The target is a predicted amidohydrolase from Gammaproteobacteria: MTDRRVQFIKEFMMQGDFKIAAAQFGPVRGDVEENTRRHLQLIAAAVAEGANVVIFPELSLTGYEPDLARELAFTDADSRWAPFQAVAREQGVTLMVGAPVRMEEGEPQVGLFVISPETPVFHYSKMHLHPGEDQHFAPGAGEKVFELQGVALGLAICADTGVATHARNTAAAGAAAYLSSVLITAGGYDEDTAKLQDYAQTHGMCVIMANFSGPSGGWEPIGKSAVWSPGGDLLAQGPQTGDALVIGVKTEAGWSGLVKSI

The starting design is an 80-residue minibinder: MTEKELKERLKFIDQFEKDFEKFLKQFEKDAEHVPDLKYFGGMDDMDEAIEQFFQMELNKFLKKARADFRKLEAKLEAER

Modelled complex:
Amino acid sequence: MTDRRVQFIKEFMMQGDFKIAAAQFGPVRGDVEENTRRHLQLIAAAVAEGANVVIFPELSLTGYEPDLARELAFTDADSRWAPFQAVAREQGVTLMVGAPVRMEEGEPQVGLFVISPETPVFHYSKMHLHPGEDQHFAPGAGEKVFELQGVALGLAICADTGVATHARNTAAAGAAAYLSSVLITAGGYDEDTAKLQDYAQTHGMCVIMANFSGPSGGWEPIGKSAVWSPGGDLLAQGPQTGDALVIGVKTEAGWSGLVKSI
Amino acid sequence: MTEKELKERLKFIDQFEKDFEKFLKQFEKDAEHVPDLKYFGGMDDMDEAIEQFFQMELNKFLKKARADFRKLEAKLEAER
């Protein structure tokens, strides 16, 4: 037995898209307070687009500044997470923010911190360091996969994506989406994105890459943050410069993508 | 669908309509403060800022309503 209002409400209420926004921007070297303000602006724009998840580039909160990493490092309990925790709780959005991880001993790790509406902050640490990073950073211990709203999310940071076993192990752990927080320049872009596209196709994952759009640590990133379908199709690609949201959208029909310039 | 299921869903619809009216009234009050919210610093168009704020608040409202509806549907499915 079907009531027309009941049928409409069921269709309307069950149209729950799942949206992952890669936030592209250029951080200010070492300025955690200003970078926090910039993150919050992009988060608001992402929430207005209906994002459930917002992922930022590698070390987005500090810039790619290895020489500052020890000084600026965060713990999961760091009080500076408070504004992120507030917007996550208020808006029901999960945030993935790049920052160095403070270790009790030794060098900091390259972290991607996960700030959720109702759970404690946790982080993933980059497993595979780029040559030279070992002067300033220690590697993390293992892949991270967790579920959000029925979608299993695997995390990666930059050079992790250059190691095929990282993507394979993440997929074997059940990831439906592979979210990478990166700093990629024009010289590495084609090779790095070819690997990401291959992971999407080979492992049947939606792949999302959040890249810088401005200079950091002596590097010139190329922007062009991107989303690939599980079949390896490029669904969305951001501009080379400027702030942008590059969004993967999961529905019952599969994945699609969109770009919003800021 | 049973008569019980129909009644429960119609009750949800009635409450949703009331909640949406409250949402709109609350938004009108909150919109007076949009220029002062730090999230909208750097926006150069007040209409654009208000529109973004509305979308943020509407998405929040709908996210809760959909969660409540899915909870109702799960309950009804478990009962038959």

The site lies mostly on target helices. One patch, around Val6, Ile9, Phe12, Met13 and Met14, meets both binder helices. Another, around Ala44, Val47 and Ala48 and bordered by Glu90 and Gln91, meets the binder's second helix and the loop before it. All structures and outcomes here come from computational prediction, and none from laboratory measurement. Each design is compared with the parent sequence, meaning the best one so far.

Will Lys38→Pro and Lys63→Arg let the binder engage the target more strongly? Yes, binding is predicted to strengthen, and both changes are kept. In the loop, Lys38 has no steady contact, while proline just grazes target Leu40. On the second helix, position 63 shifts its hydrogen bonding from the backbone of target Gln91 and Gly92 to that of Gly50 and Ala51. Either a stiffer loop or arginine's longer reach could help.

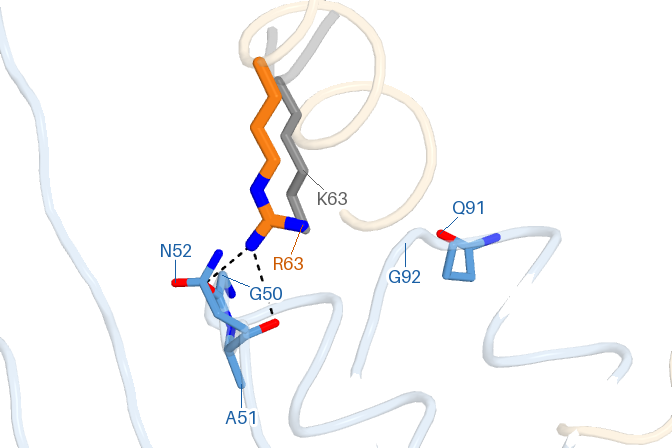
Lys63→Arg beside target Gly50, Ala51, Gln91 and Gly92, with the old side chain gray, the new one orange and target residues blue. Throughout, dashed lines are the polar contacts of just the one model drawn; only those that persist from model to model count as bonds in the text.

Should Met56→Val go forward into affinity maturation? No, it is predicted to undermine binding severely. From the second helix, Met56 nestles against target Ala44, Val47, Ala48 and Gln91, whereas the valine design cannot be placed reliably. A short, branched side chain probably cannot fill that space, and it also suits a helix less well.

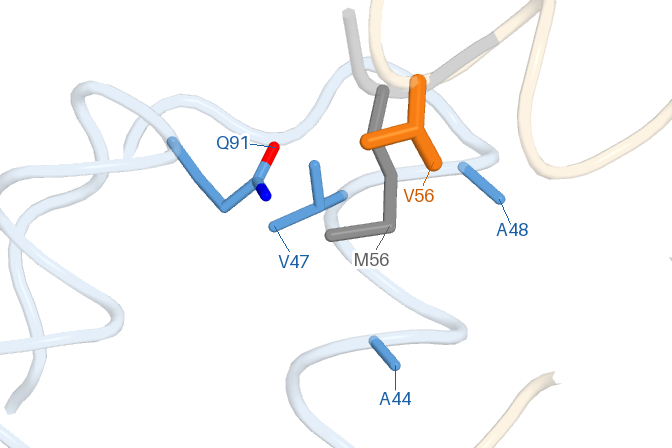
Met56→Val beside target Ala44, Val47, Ala48 and Gln91.

Gain, loss or no change from Gln52→Phe with Gln55→Ala? A large predicted loss. On the second helix, Phe52 keeps glutamine's contact with target Ala45 and adds Ala48, which position 55 touches both before and after. These contacts do not explain the decline.

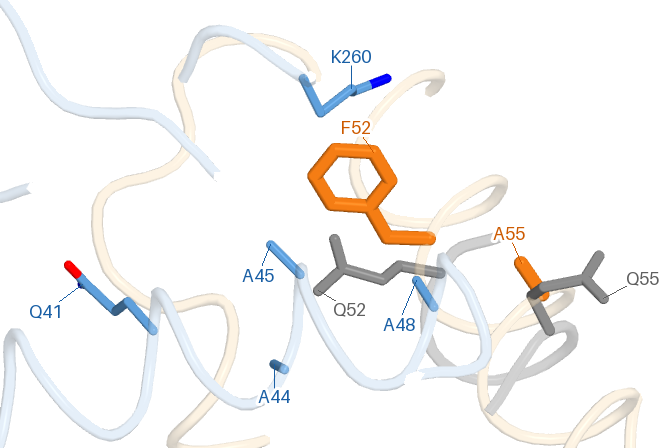
Gln52→Phe and Gln55→Ala near target Ala44, Ala45 and Ala48.

How does the Tyr39→Leu design bind compared with the parent sequence? Far more weakly, by prediction. The loop tyrosine rests on target Ala44 and Val87, but leucine meets Leu40 instead. Binder Gly41 also loses its hydrogen bond to target Gln41, and new contacts with target Glu90 and Gln91 do not compensate. The aromatic ring may be what seats this loop.

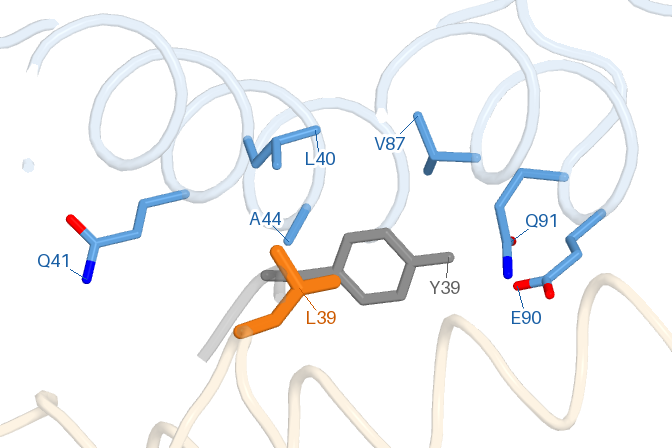
Tyr39→Leu among target Leu40, Gln41, Ala44 and Val87.

Are Leu62→Val and Arg70→Trp likely to reinforce the interaction? No, they are expected to weaken it greatly. In the parent's second helix, Leu62 touches target Phe12, while Arg70 lies against target Met14 and hydrogen-bonds to the backbone of Met14 and Gln15. The new design has no trustworthy bound structure. Shortening the leucine or losing arginine's hydrogen bonds could each be responsible.

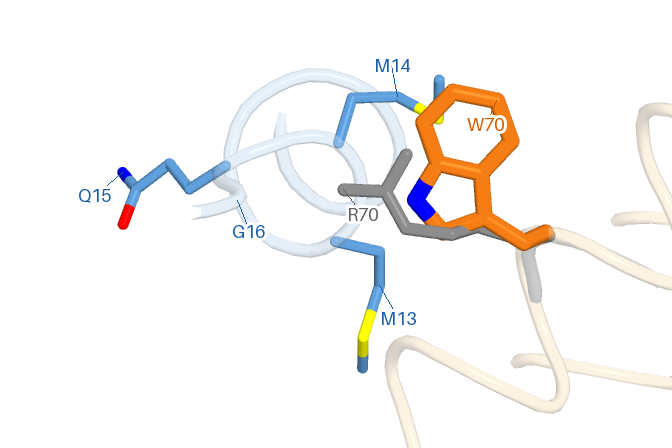
Arg70→Trp, laid onto the parent's pose, near target Met14 and Gln15.

If we introduce Arg63→His, should we expect the binder to improve? No, expect a steep decline. Histidine gives up arginine's bonds to the backbone of target Gly50 and Ala51, bonding instead to the Arg89 backbone and leaning on Gln91 and Gly92. The binder's loop contacts shift as well, which suggests that the shorter side chain changes how the binder sits.

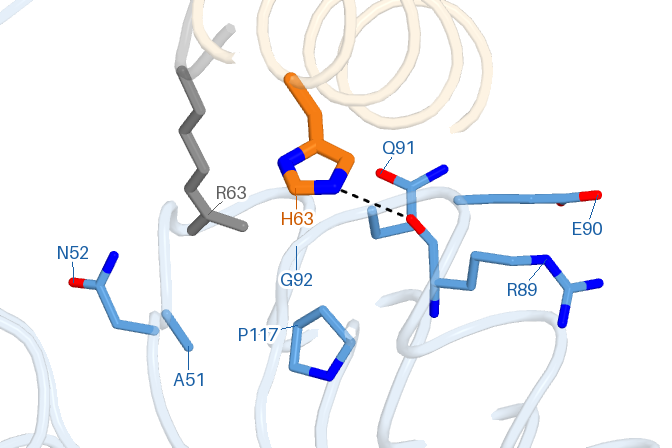
Arg63→His near target Ala51, Arg89, Gln91 and Gly92.

Will Gly41→Lys give the binder a firmer hold? Yes, the modelled hold is firmer, and lysine joins the parent sequence. This loop residue's backbone hydrogen bond moves from target Gln41 to Arg37. No salt bridge appears, so the benefit may come from loop shape or reduced flexibility more than from charge.

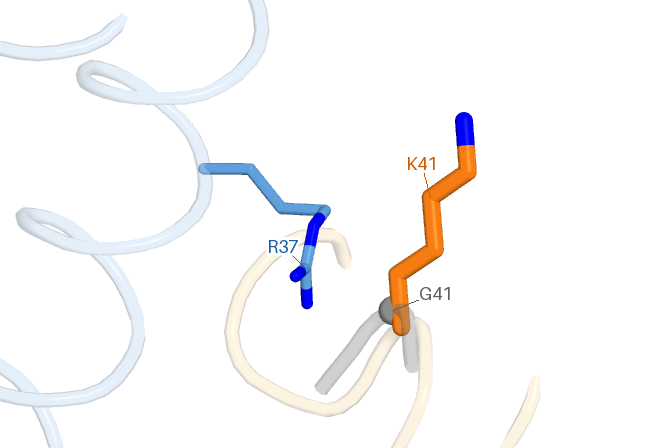
Gly41→Lys beside target Arg37.

Do Met56→Val and Phe69→Asp belong in a round of affinity maturation? No, computed binding falls sharply, and no dependable bound arrangement emerges. Valine has already fared badly alone at 56. Farther along the second helix, Phe69 covers target Ile9, Lys10, Met13 and Met14. Aspartate probably suits that largely nonpolar patch poorly, though its own effect cannot be separated.

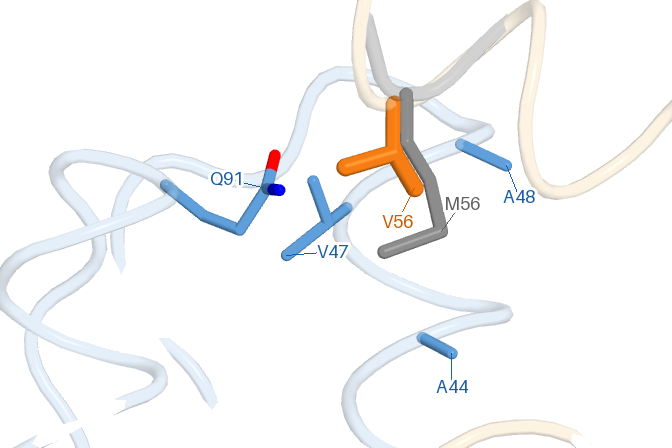
Met56→Val, laid onto the parent's pose, beside target Ala44, Val47, Ala48 and Gln91.

Do Ile13→Leu and Glu57→Asp bring a gain, a loss or no change? A heavy loss is predicted. On the first helix, Ile13 contacts target Arg5, Val6 and Ile9, while leucine misses Val6. On the second, Glu57 hydrogen-bonds to target Gln91, while the shorter aspartate finds no steady partner. Both changes preserve chemical character, so shape or reach seems to matter at one position or both.

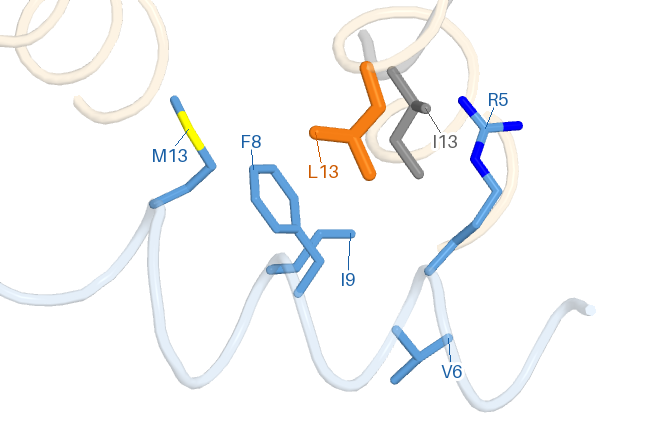
Ile13→Leu beside target Arg5, Val6 and Ile9.

How does a design with Glu57→Lys and Asn59→Ser compare with the parent sequence? It is modelled to bind much more weakly. Lys57 trades the hydrogen bond to target Gln91 for a salt bridge with Glu90. Nearby, binder Asn59 bonds to the backbone of target Val47 and Ala48, but serine reaches only Val47. The lost hydrogen bonds may outweigh the new charge pair.

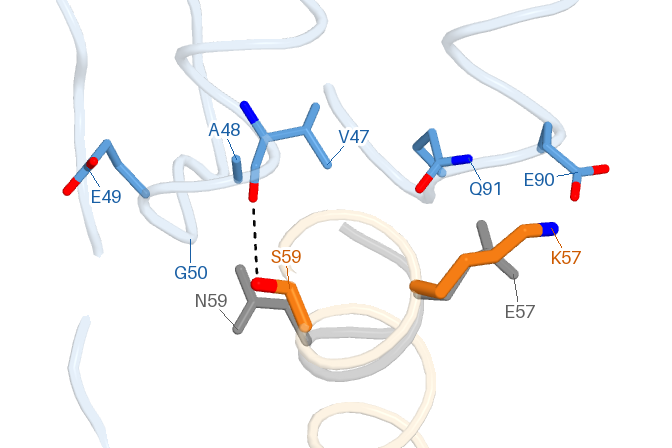
Asn59→Ser and Glu57→Lys near target Val47, Ala48, Glu90 and Gln91.

Is the interaction likely to be reinforced by Leu10→Trp and Lys60→His? No, it is predicted to weaken. On the first helix, Trp10 keeps leucine's contact with target Val6 and adds Thr2 and Arg5, while binder Ile13 loses touch with that arginine. Position 60 moves its hydrogen bond from the backbone of target Glu90 to that of Gln91. Tryptophan may crowd its neighbour, but either change could carry the cost.

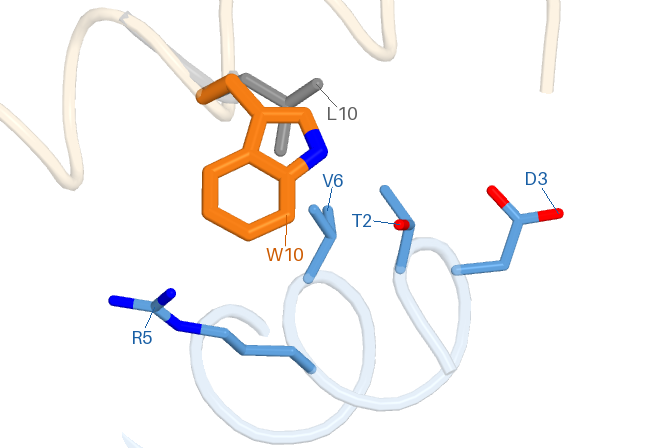
Leu10→Trp near target Thr2, Arg5 and Val6.

Should we expect improvement from Gln55→Lys? No, expect no meaningful difference, so the parent sequence stands. Both side chains lie against target Ala48, and lysine also comes near the like charge of target Lys260. The alanine contact probably needs only the nonpolar stem that both offer.

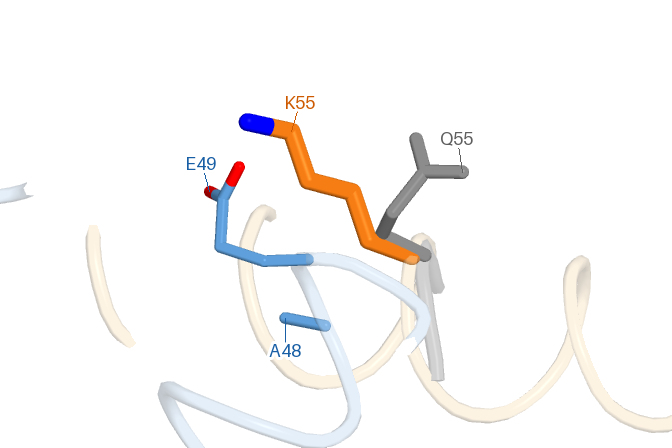
Gln55→Lys beside target Ala48 and Glu49.

Will Gln52→Ile and Phe69→Tyr make the binder engage more strongly? Yes, according to the prediction, and both are carried forward. Where Gln52 touches target Ala44 and Ala45, isoleucine touches only Ala44. Tyr69 keeps target Lys10, Met13 and Met14 but leaves Ile9, and binder Arg66 gains a hydrogen bond to target Gln15. Nonpolar isoleucine may suit the alanine surface better, although neither change is tested alone.

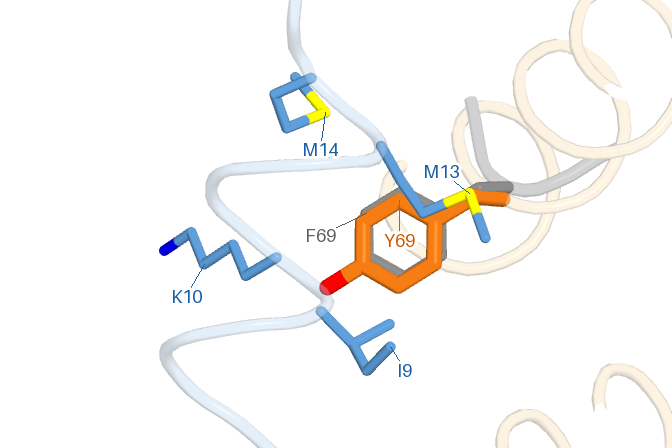
Phe69→Tyr beside target Ile9, Lys10, Met13 and Met14.

Should affinity maturation include Lys41→Glu with Tyr69→Phe? The pair is optional, since predicted binding hardly moves, and it is not kept. Glu41 retains the backbone hydrogen bond to target Arg37 and adds one to Gln41, while Phe69 regains target Ile9. Tolerance of the reversed charge fits the idea that position 41 acts mainly through its backbone.

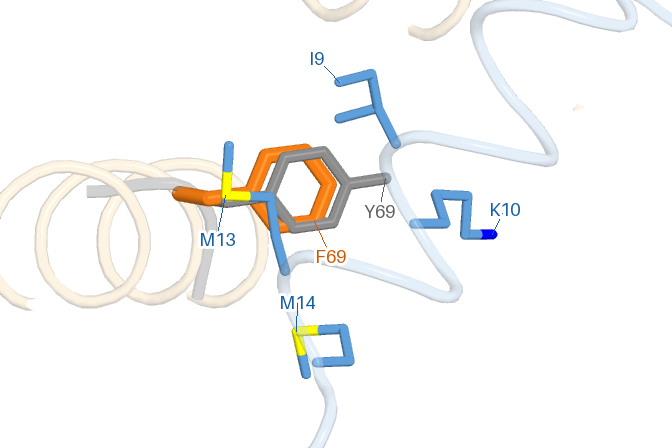
Tyr69→Phe near target Ile9, Lys10, Met13 and Met14.

Gain, loss or no change from Gln55→Leu with Tyr69→Phe? Essentially no change is predicted, and the parent sequence stays. Leucine rests on target Ala48 just as glutamine does. Phe69 again picks up target Ile9, while binder Arg70 loses its bond to the backbone of target Met14. Either ring seems acceptable at 69, hinting that Ile52 contributes to the earlier gain, though no design isolates it.

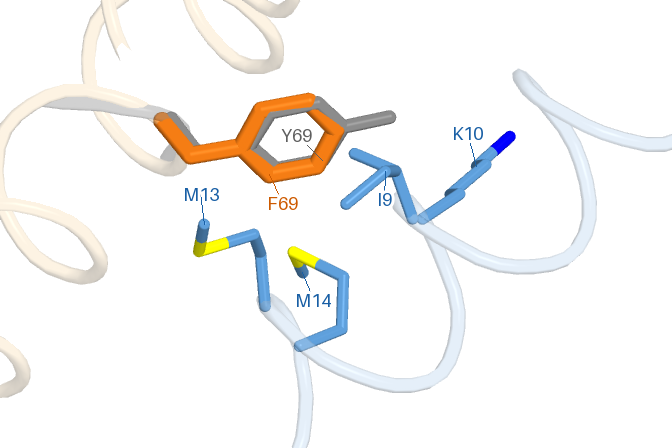
Tyr69→Phe with target Ile9, Lys10, Met13 and Met14.

How does a design carrying Tyr39→Phe and Leu62→Pro bind relative to the parent sequence? Its computed binding is far weaker. Phe39 keeps target Ala44 and Val87 and adds Leu40, but lacks the hydrogen bond that tyrosine makes to target Glu90. Pro62 loses leucine's contact with target Phe12. Proline may well distort the second helix, though the missing hydroxyl could matter too.

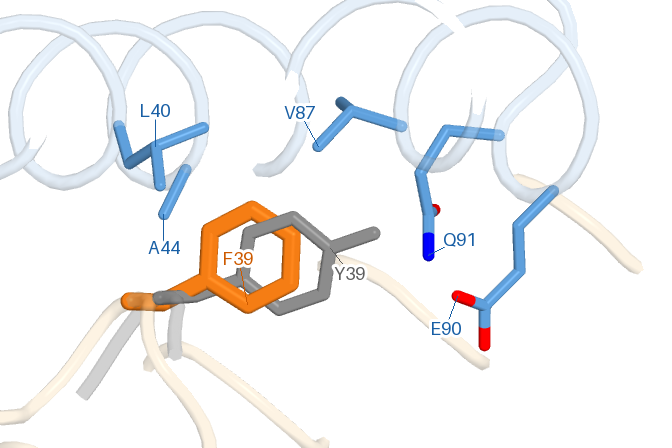
Tyr39→Phe among target Leu40, Ala44, Val87 and Glu90.

The best design overall carries Lys38→Pro, Gly41→Lys, Gln52→Ile, Lys63→Arg and Phe69→Tyr, and is predicted to bind far better than the start: MTEKELKERLKFIDQFEKDFEKFLKQFEKDAEHVPDLPYFKGMDDMDEAIEIFFQMELNKFLRKARADYRKLEAKLEAER

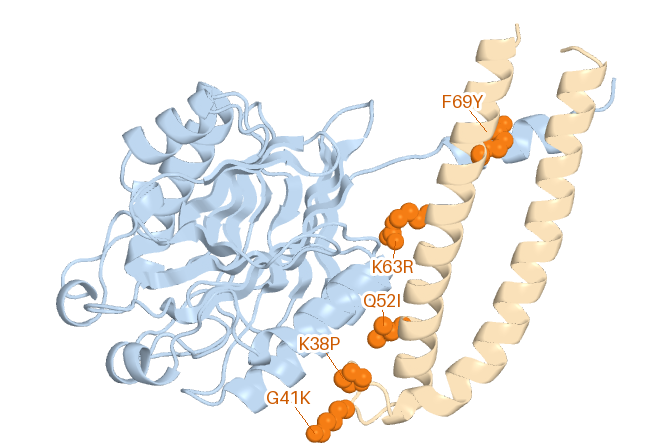
The final complex, with the target pale blue, the binder pale orange and side chains that differ from the start as orange spheres.

What, then, does this target want from a binder? Around target Ala44, the predictions favor a long, flexible methionine at binder position 56 and tyrosine at 39, with isoleucine at 52 in the best combination. Along the target helix from Arg5 to Met14, they favor keeping binder Leu10, Ile13, Leu62 and an aromatic ring at 69, although that evidence comes from paired changes.

Around these nonpolar contacts, the predictions favor polar side chains with enough reach to hydrogen-bond. Binder Arg63 has the clearest support, even though its backbone partner in the final complex is target Gln91; the case for binder Glu57, Asn59 and Arg70 again rests on pairs. The loop does well with proline at 38 and lysine or glutamate at 41, while position 55 accepts glutamine, lysine or leucine. The predictions argue against shortening the contacting side chains, putting proline within the second helix, or adding bulk merely to touch more of the target.